# A nanobody against a Phd/YefM family antitoxin

The nanobody covered a stretch of β-strands on its target, a Phd/YefM family antitoxin from a type II toxin-antitoxin system, along with neighboring loops and helical surface. The site mixed nonpolar side chains with charged and polar ones. All structures and outcomes described here came from a structural model and are plausible predictions that no experiment has checked.

Target sequence: MKITQTRVKQYNSTYKTVISVDGIPICITRSNKRASDIVSYLSGYEVEINDGKLKKQLDKIRVGK

Starting nanobody sequence: QVQLVQSGGGLVQAGGSLRLSCAASVRLSDILEMGWYRQAPGKQRELVADIYLFGGTDYADSGKGRFTISRDNAKNTVYLQMNRLKPEDTAVYYCHALPIANMEEYAWGQGTQVTVSS

The predicted pose of the binder on its target:
Amino acid sequence: MKITQTRVKQYNSTYKTVISVDGIPICITRSNKRASDIVSYLSGYEVEINDGKLKKQLDKIRVGK
Amino acid sequence: QVQLVQSGGGLVQAGGSLRLSCAASVRLSDILEMGWYRQAPGKQRELVADIYLFGGTDYADSGKGRFTISRDNAKNTVYLQMNRLKPEDTAVYYCHALPIANMEEYAWGQGTQVTVSS
């Protein structure tokens, strides 16, 4: 599983981070901490994901590996 | 190219409700992010709400607790339910989307006028 991060410029000249797994975009966030937590979670570390809907999707990706 | 078609605006009295619709020309599963910005006369366009492919939402403080963004995948449509409307919510509301196929630029809808009278 290859996890990548890509920046997307917003209307107000700030950025969001897109997280992709094996080249497929799976989520986007404006929080650097949230992006890091998601990457760590997908990599198998014990990190708390406080968004139940997002966590369910991340769990599908981890298990489907 | 993703096309976004908006509907559901109009004139409403303060305290009333409206639901805005934004229909996409592609499946919502092919869109990483959808949402609304709004622009009042003489002001800059500002975020209202965003909804993301696998759930999750962001709301601007101005509408938090009153506005709800949701999606209907079968209809390729995202909704903004606006409750307890105030005259300050008067603006043109623009739908936007970030398609997975082209993450370098957002697509925008045509705009929908919302007018809240006191």
């Amino acid at each position: 599983m290859k996890i990548t991060q890509t920046r997307v410029k917003q209307y107000n000249s700030t950025y969001k981070t897109v997280i992709s797994v094996d080249g497929i975009p799976i989520c986007i966030t404006r929080s650097n901490k949230r992006a890091s937590d998601i990457v760590s979670y997908l990599s198998g570390y014990e990190v708390e994901i406080n968004d139940g809907k997002l966590k369910k999707q991340l769990d599908k990706i981890r298990v489907g590996k | 190219q993703v096309q976004l078609v908006q509907s559901g605006g109009g004139l409403v009295q303060a305290g009333g409700s409206l639901r805005l619709s934004c229909a996409a020309s592609v499946r919502l599963s092919d869109i990483l992010e959808m949402g609304w910005y709004r622009q009042a006369p003489g002001k800059q366009r500002e975020l209202v709400a965003d909804i993301y492919l696998f759930g999750g939402t962001d709301y601007a403080d101005s509408g938090k607790g009153r506005f709800t963004i949701s999606r209907d995948n079968a209809k390729n449509t995202v909704y903004l339910q606006m409750n307890r409307l105030k005259p300050e919510d008067t603006a043109v509301y623009y739908c936007h989307a970030l398609p997975i196929a082209n993450m370098e630029e957002y697509a925008w809808g045509q705009g929908t006028q919302v007018t809240v009278s006191s």

Residues are numbered sequentially along each chain, without an antibody numbering scheme. Each variant was built on, and compared with, the best design up to that point, called the baseline. Changes were always in the binder, mostly in its three antigen-binding loops, CDR1, CDR2 and CDR3.

## The central strand and its charged neighbors

The first variant combined L to M at position 32, in CDR1, with Y to E at position 52, in CDR2, and the modelled interface improved. Binder L32 had touched target V18, P25, C27 and I28, whereas methionine touched C27 and I28. Binder E52 kept the tyrosine's contact with target I28 but lost its hydrogen bond to K16, and binder E33 also reached I28. A flexible methionine and an extra acid near a lysine may have suited this surface, though neither could be credited alone. Both entered the baseline.

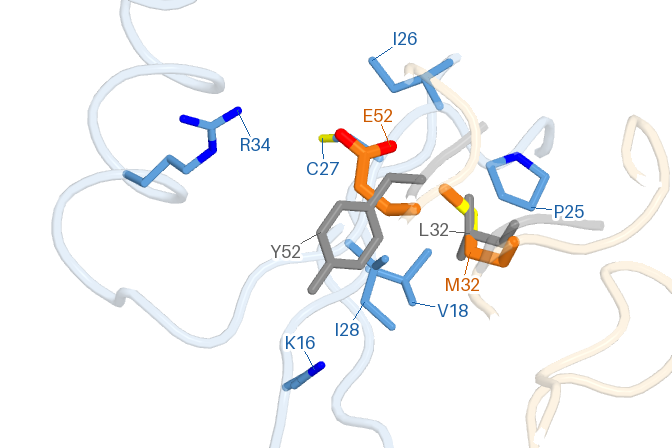
L to M at position 32 and Y to E at position 52 near target K16, C27 and I28, with old side chains gray, new ones orange and target residues blue. These views use one predicted model apiece and draw its polar contacts as dashes; only those that persist from model to model count as bonds in the text.

Changing D to W at position 50, in CDR2, was predicted to be highly damaging. The aspartate had formed a salt bridge with target K16, and without it the model could not place the binder reliably. Tryptophan removed the complementary charge and added a large ring, either of which could have been responsible.

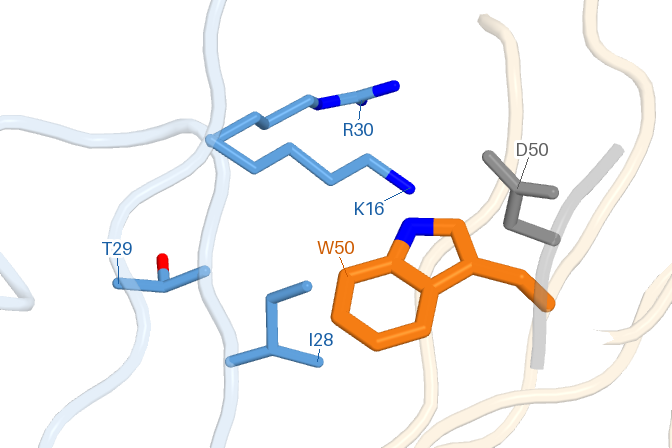
D to W at position 50, beside target K16, I28 and R30.

With D to G at position 58, in CDR2, and Y to E at position 106, in CDR3, predicted affinity fell sharply. Binder D58 had made a salt bridge with target R30, while binder Y106 had rested against target Q10 and hydrogen-bonded to it. Glycine could not replace the charge pair, but the variant's position on the target was uncertain and the two effects could not be separated.

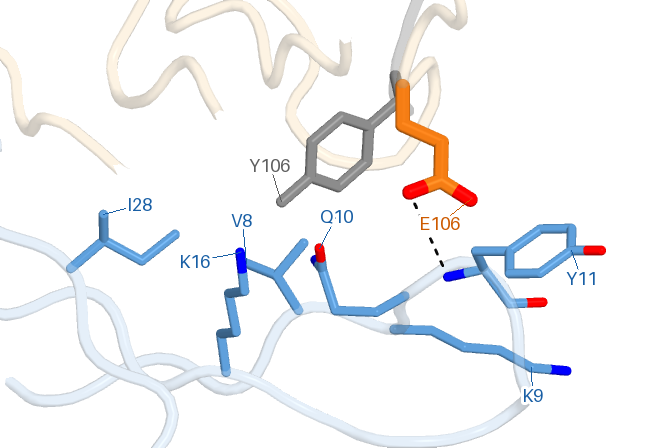
Y to E at position 106, near target Q10 and Y11.

## The nonpolar patch and its margins

For I to Y at position 100, in CDR3, the predicted effect was negative. The isoleucine had leaned on target P25, and the variant had no dependable modelled arrangement. A longer, hydroxyl-tipped ring may have fitted less easily beside the proline than a compact aliphatic group.

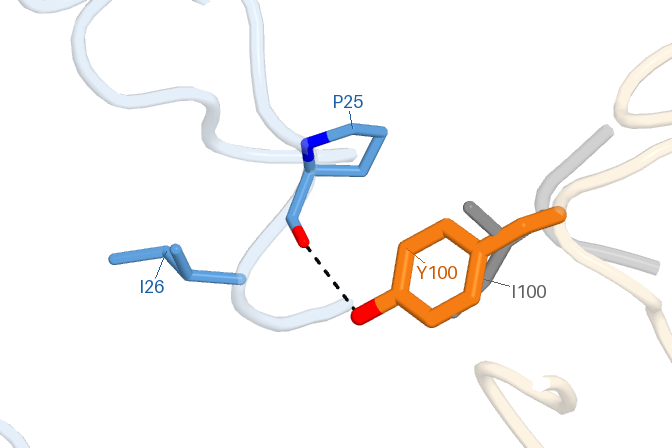
I to Y at position 100, next to target P25 and I26.

Next came E back to Y at position 52, together with F to A at position 54, both in CDR2. The modelled interface deteriorated. Binder E52 had touched target I28, and binder F54 had lain against target I26 and Q57. Alanine probably left that space underfilled, but the reversal may also have contributed, and the new contacts could not be established.

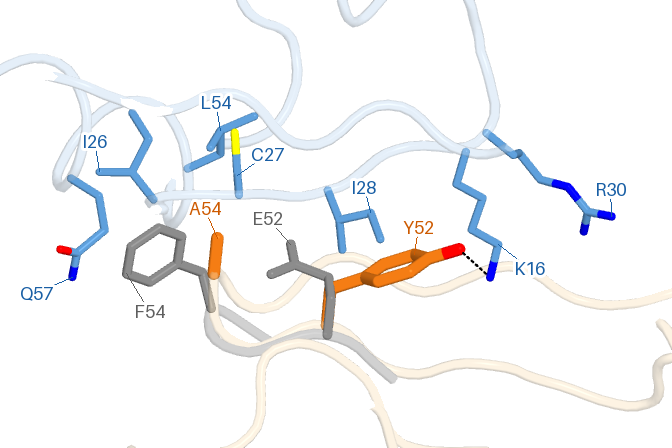
E to Y at position 52 and F to A at position 54, with target K16, I26, I28 and Q57.

A variant with M to W at position 103, in CDR3, was predicted to bind much more weakly. Methionine had covered target V18 and P25, while the tryptophan variant found no clear placement. Both side chains are hydrophobic, so the rigid, bulky ring was the likely difficulty.

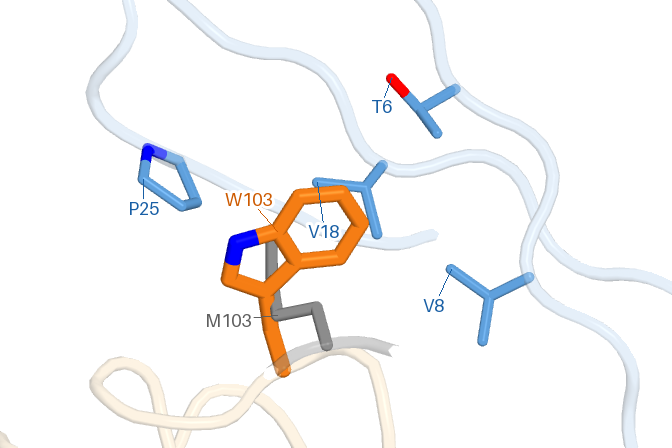
M to W at position 103, facing target V18 and P25.

Pairing M to Y at position 32 with D to N at position 58 had a strongly negative predicted effect. Binder M32 had contacted target C27 and I28, and binder D58 had paired with target R30. Asparagine preserves aspartate's shape without its charge, while tyrosine might have crowded the strand. With no trustworthy structure, either explanation remained possible.

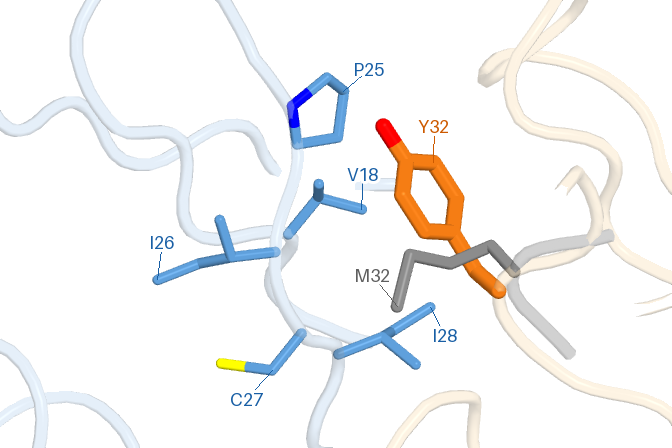
M to Y at position 32, near target P25, C27 and I28.

Predicted affinity fell when E to S at position 52 accompanied Y to N at position 106. These shorter polar residues replaced the binder's contacts with target I28 and Q10, respectively. They may have covered less surface, but the model gave no reliable arrangement in which to check.

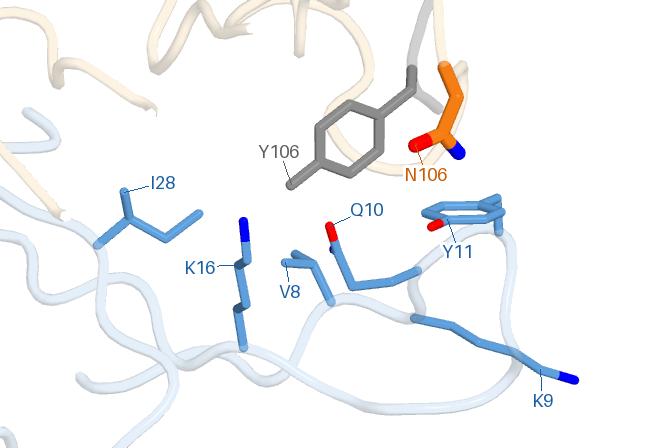
Y to N at position 106, near target Q10 and Y11.

The modelled interface deteriorated greatly with Y to K at position 59, in CDR2, and L to H at position 98, in CDR3. Binder Y59 had made no consistent target contact, whereas binder L98 had touched target V8. A polar histidine could have been a poor neighbor for valine, although the uncertain placement left an indirect effect of the lysine open too.

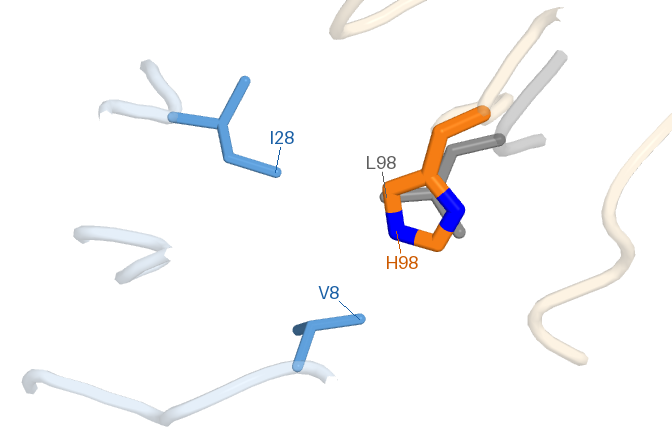
L to H at position 98, with target V8 and I28.

## Where strand meets helix, and the CDR3 flank

The combination of F to L at position 54 and I to L at position 100 was predicted to be highly advantageous. Binder L54 retained the phenylalanine's contacts with target I26 and Q57 and added target C27 and L54. Binder L100 touched target P25, as isoleucine had.

Elsewhere, binder E52 met target C27, binder L53 met target I26, and binder T57 gained a backbone hydrogen bond with target D51, while binder L98 left target V8. The branched leucine may have let CDR2 settle more closely between strand and helix, but neither change was tested alone. Both were carried forward.

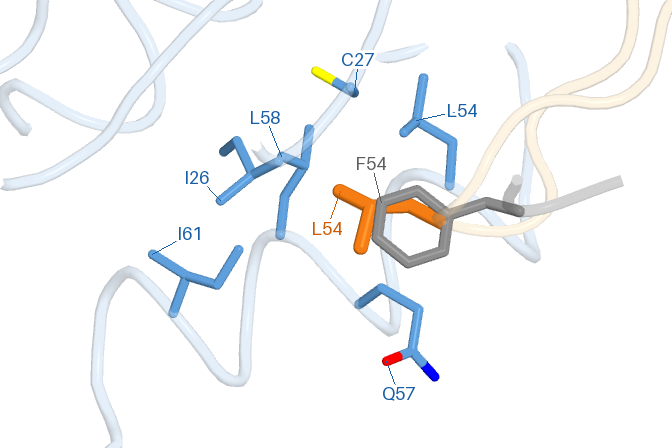
F to L at position 54, among target I26, C27, L54 and Q57.

After G to V at position 56, in CDR2, and M to R at position 103, predicted affinity fell steeply. Binder G56 had only grazed target R34, D51 and L54, and valine now pressed against that leucine. Binder R103 kept methionine's contact with target V18 but lost P25.

Binder M32 gained target V18, yet both it and binder L54 lost target I26, and binder T57 lost its hydrogen bond with target D51. Valine may have displaced CDR2, while arginine brought charge to a nonpolar patch.

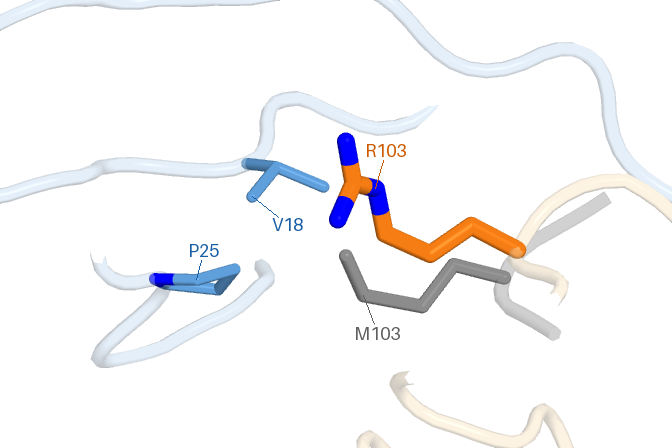
M to R at position 103, beside target V18 and P25.

On its own, Y to V at position 106 improved the modelled interface and joined the baseline. Valine gave up the tyrosine's packing and hydrogen bond with target Q10 and only brushed Y11. Binder E104 gained contact with target V8, while binder L53 and L100 lost target I26 and P25, respectively. These contacts did not readily explain the gain. They did suggest that losing the Q10 bond was not, by itself, why the earlier variants at this position fared poorly.

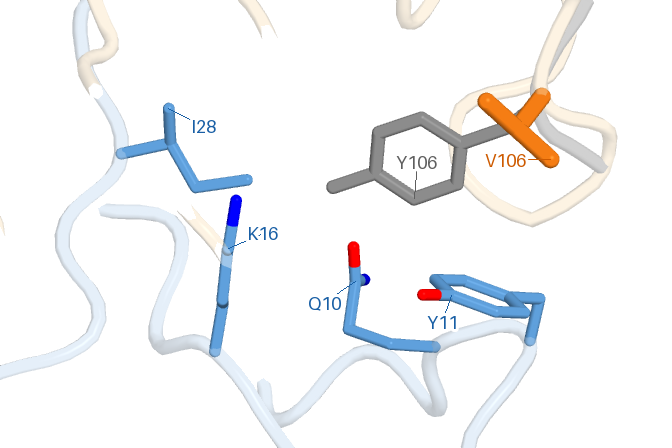
Y to V at position 106, near target Q10 and Y11.

Changing A to S at position 101, in CDR3, was predicted to be tolerated, with essentially no difference. Neither residue made lasting contact with the target, so the added hydroxyl apparently had little to act on. The baseline kept alanine.

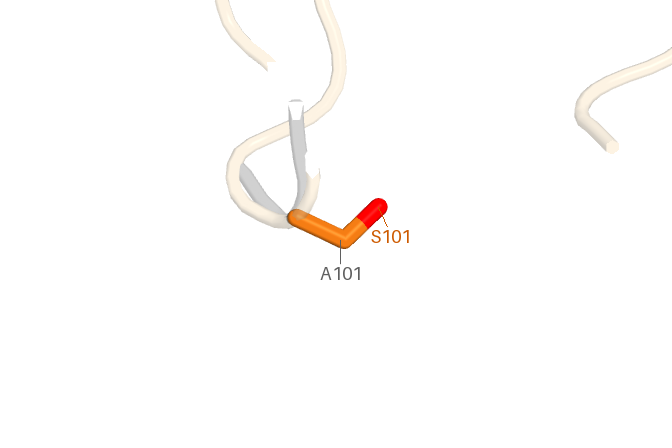
A to S at position 101, with no target residue close enough to be drawn.

## CDR1 and CDR2 against the strand and helices

The predicted effect of G to K at position 56 was strongly negative. Glycine had sat at the edge of contact with target R34, D51 and L54, and the lysine variant could not be placed with confidence. Although D51 offered an opposite charge, lysine may have lacked room, been repelled by R34 or strained a turn suited to glycine.

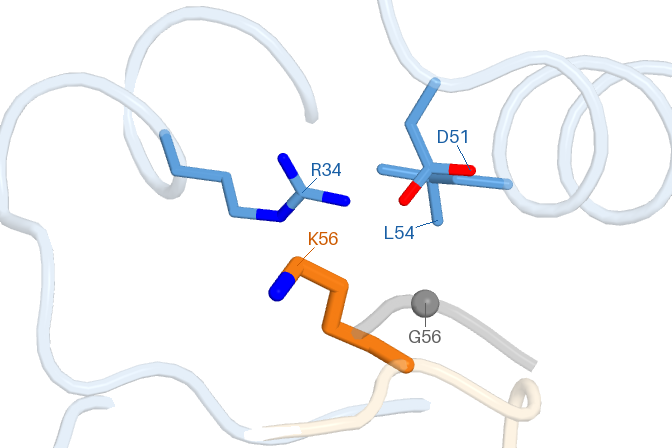
G to K at position 56, near target R34, D51 and L54.

With M to E at position 32, the binder was predicted to bind far more weakly. In this baseline, methionine lay along target P25, I26, C27 and I28, and the variant had no well-defined position. Burying a carboxylate against that nonpolar stretch would probably have cost hydration without providing a charged partner.

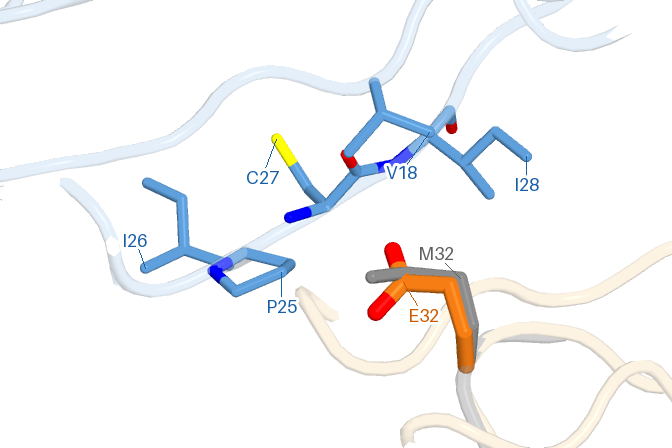
M to E at position 32, laid onto the earlier design's pose, with target V18 and P25 through I28.

Combining L to F at position 53 with L to M at position 54, both in CDR2, was predicted to be very damaging. Binder F53 made firmer contact with target I26, where leucine had only skimmed P25 and I26. Binder M54 kept target I26, Q57 and I61 and gained L58, but lost target C27 and L54.

Binder E104 also gained a hydrogen bond to the backbone of target K9, and binder E33 lost its packing against target K16. The new contacts evidently did not compensate, perhaps because the loop fitted less snugly.

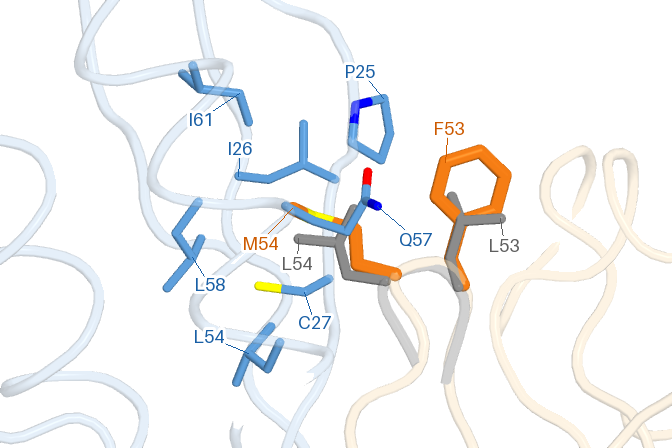
L to F at position 53 and L to M at position 54, with target I26, C27, L54, L58 and I61.

## What this surface favored

The best design carried M32, E52, L54, L100 and V106. Its interface was modelled with confidence, and it was predicted to bind much more tightly than the starting nanobody.

Final sequence: QVQLVQSGGGLVQAGGSLRLSCAASVRLSDIMEMGWYRQAPGKQRELVADIELLGGTDYADSGKGRFTISRDNAKNTVYLQMNRLKPEDTAVYYCHALPLANMEEVAWGQGTQVTVSS

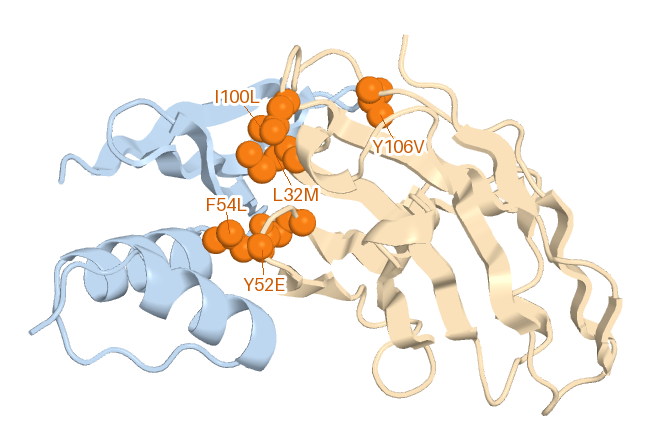
The final complex, with the target pale blue, the binder pale orange and side chains differing from the start as orange spheres.

The predictions favored nonpolar side chains of moderate size at the center: binder M32 along target P25 through I28, binder M103 over target V18 and P25, and binder L54 between strand and helix. Acids complemented the basic margin, with binder E33 and D50 pairing with target K16, and binder D58 with target R30.

Binder glycine at 56 accompanied backbone hydrogen bonds from binder T57 to target R34 and D51. Binder E52 and E104 touched target C27 and V8, respectively, while framework Y37 and W108 met target Y11 and framework L47 met target R30. At binder position 106, valine was preferred to tyrosine.

The predictions argued against charge at binder position 32, large rings at 50, 100 or 103, and bulky side chains at 56. Removing the acid at 58 and introducing charge at 103 also looked unfavorable, although those changes were only seen in combinations.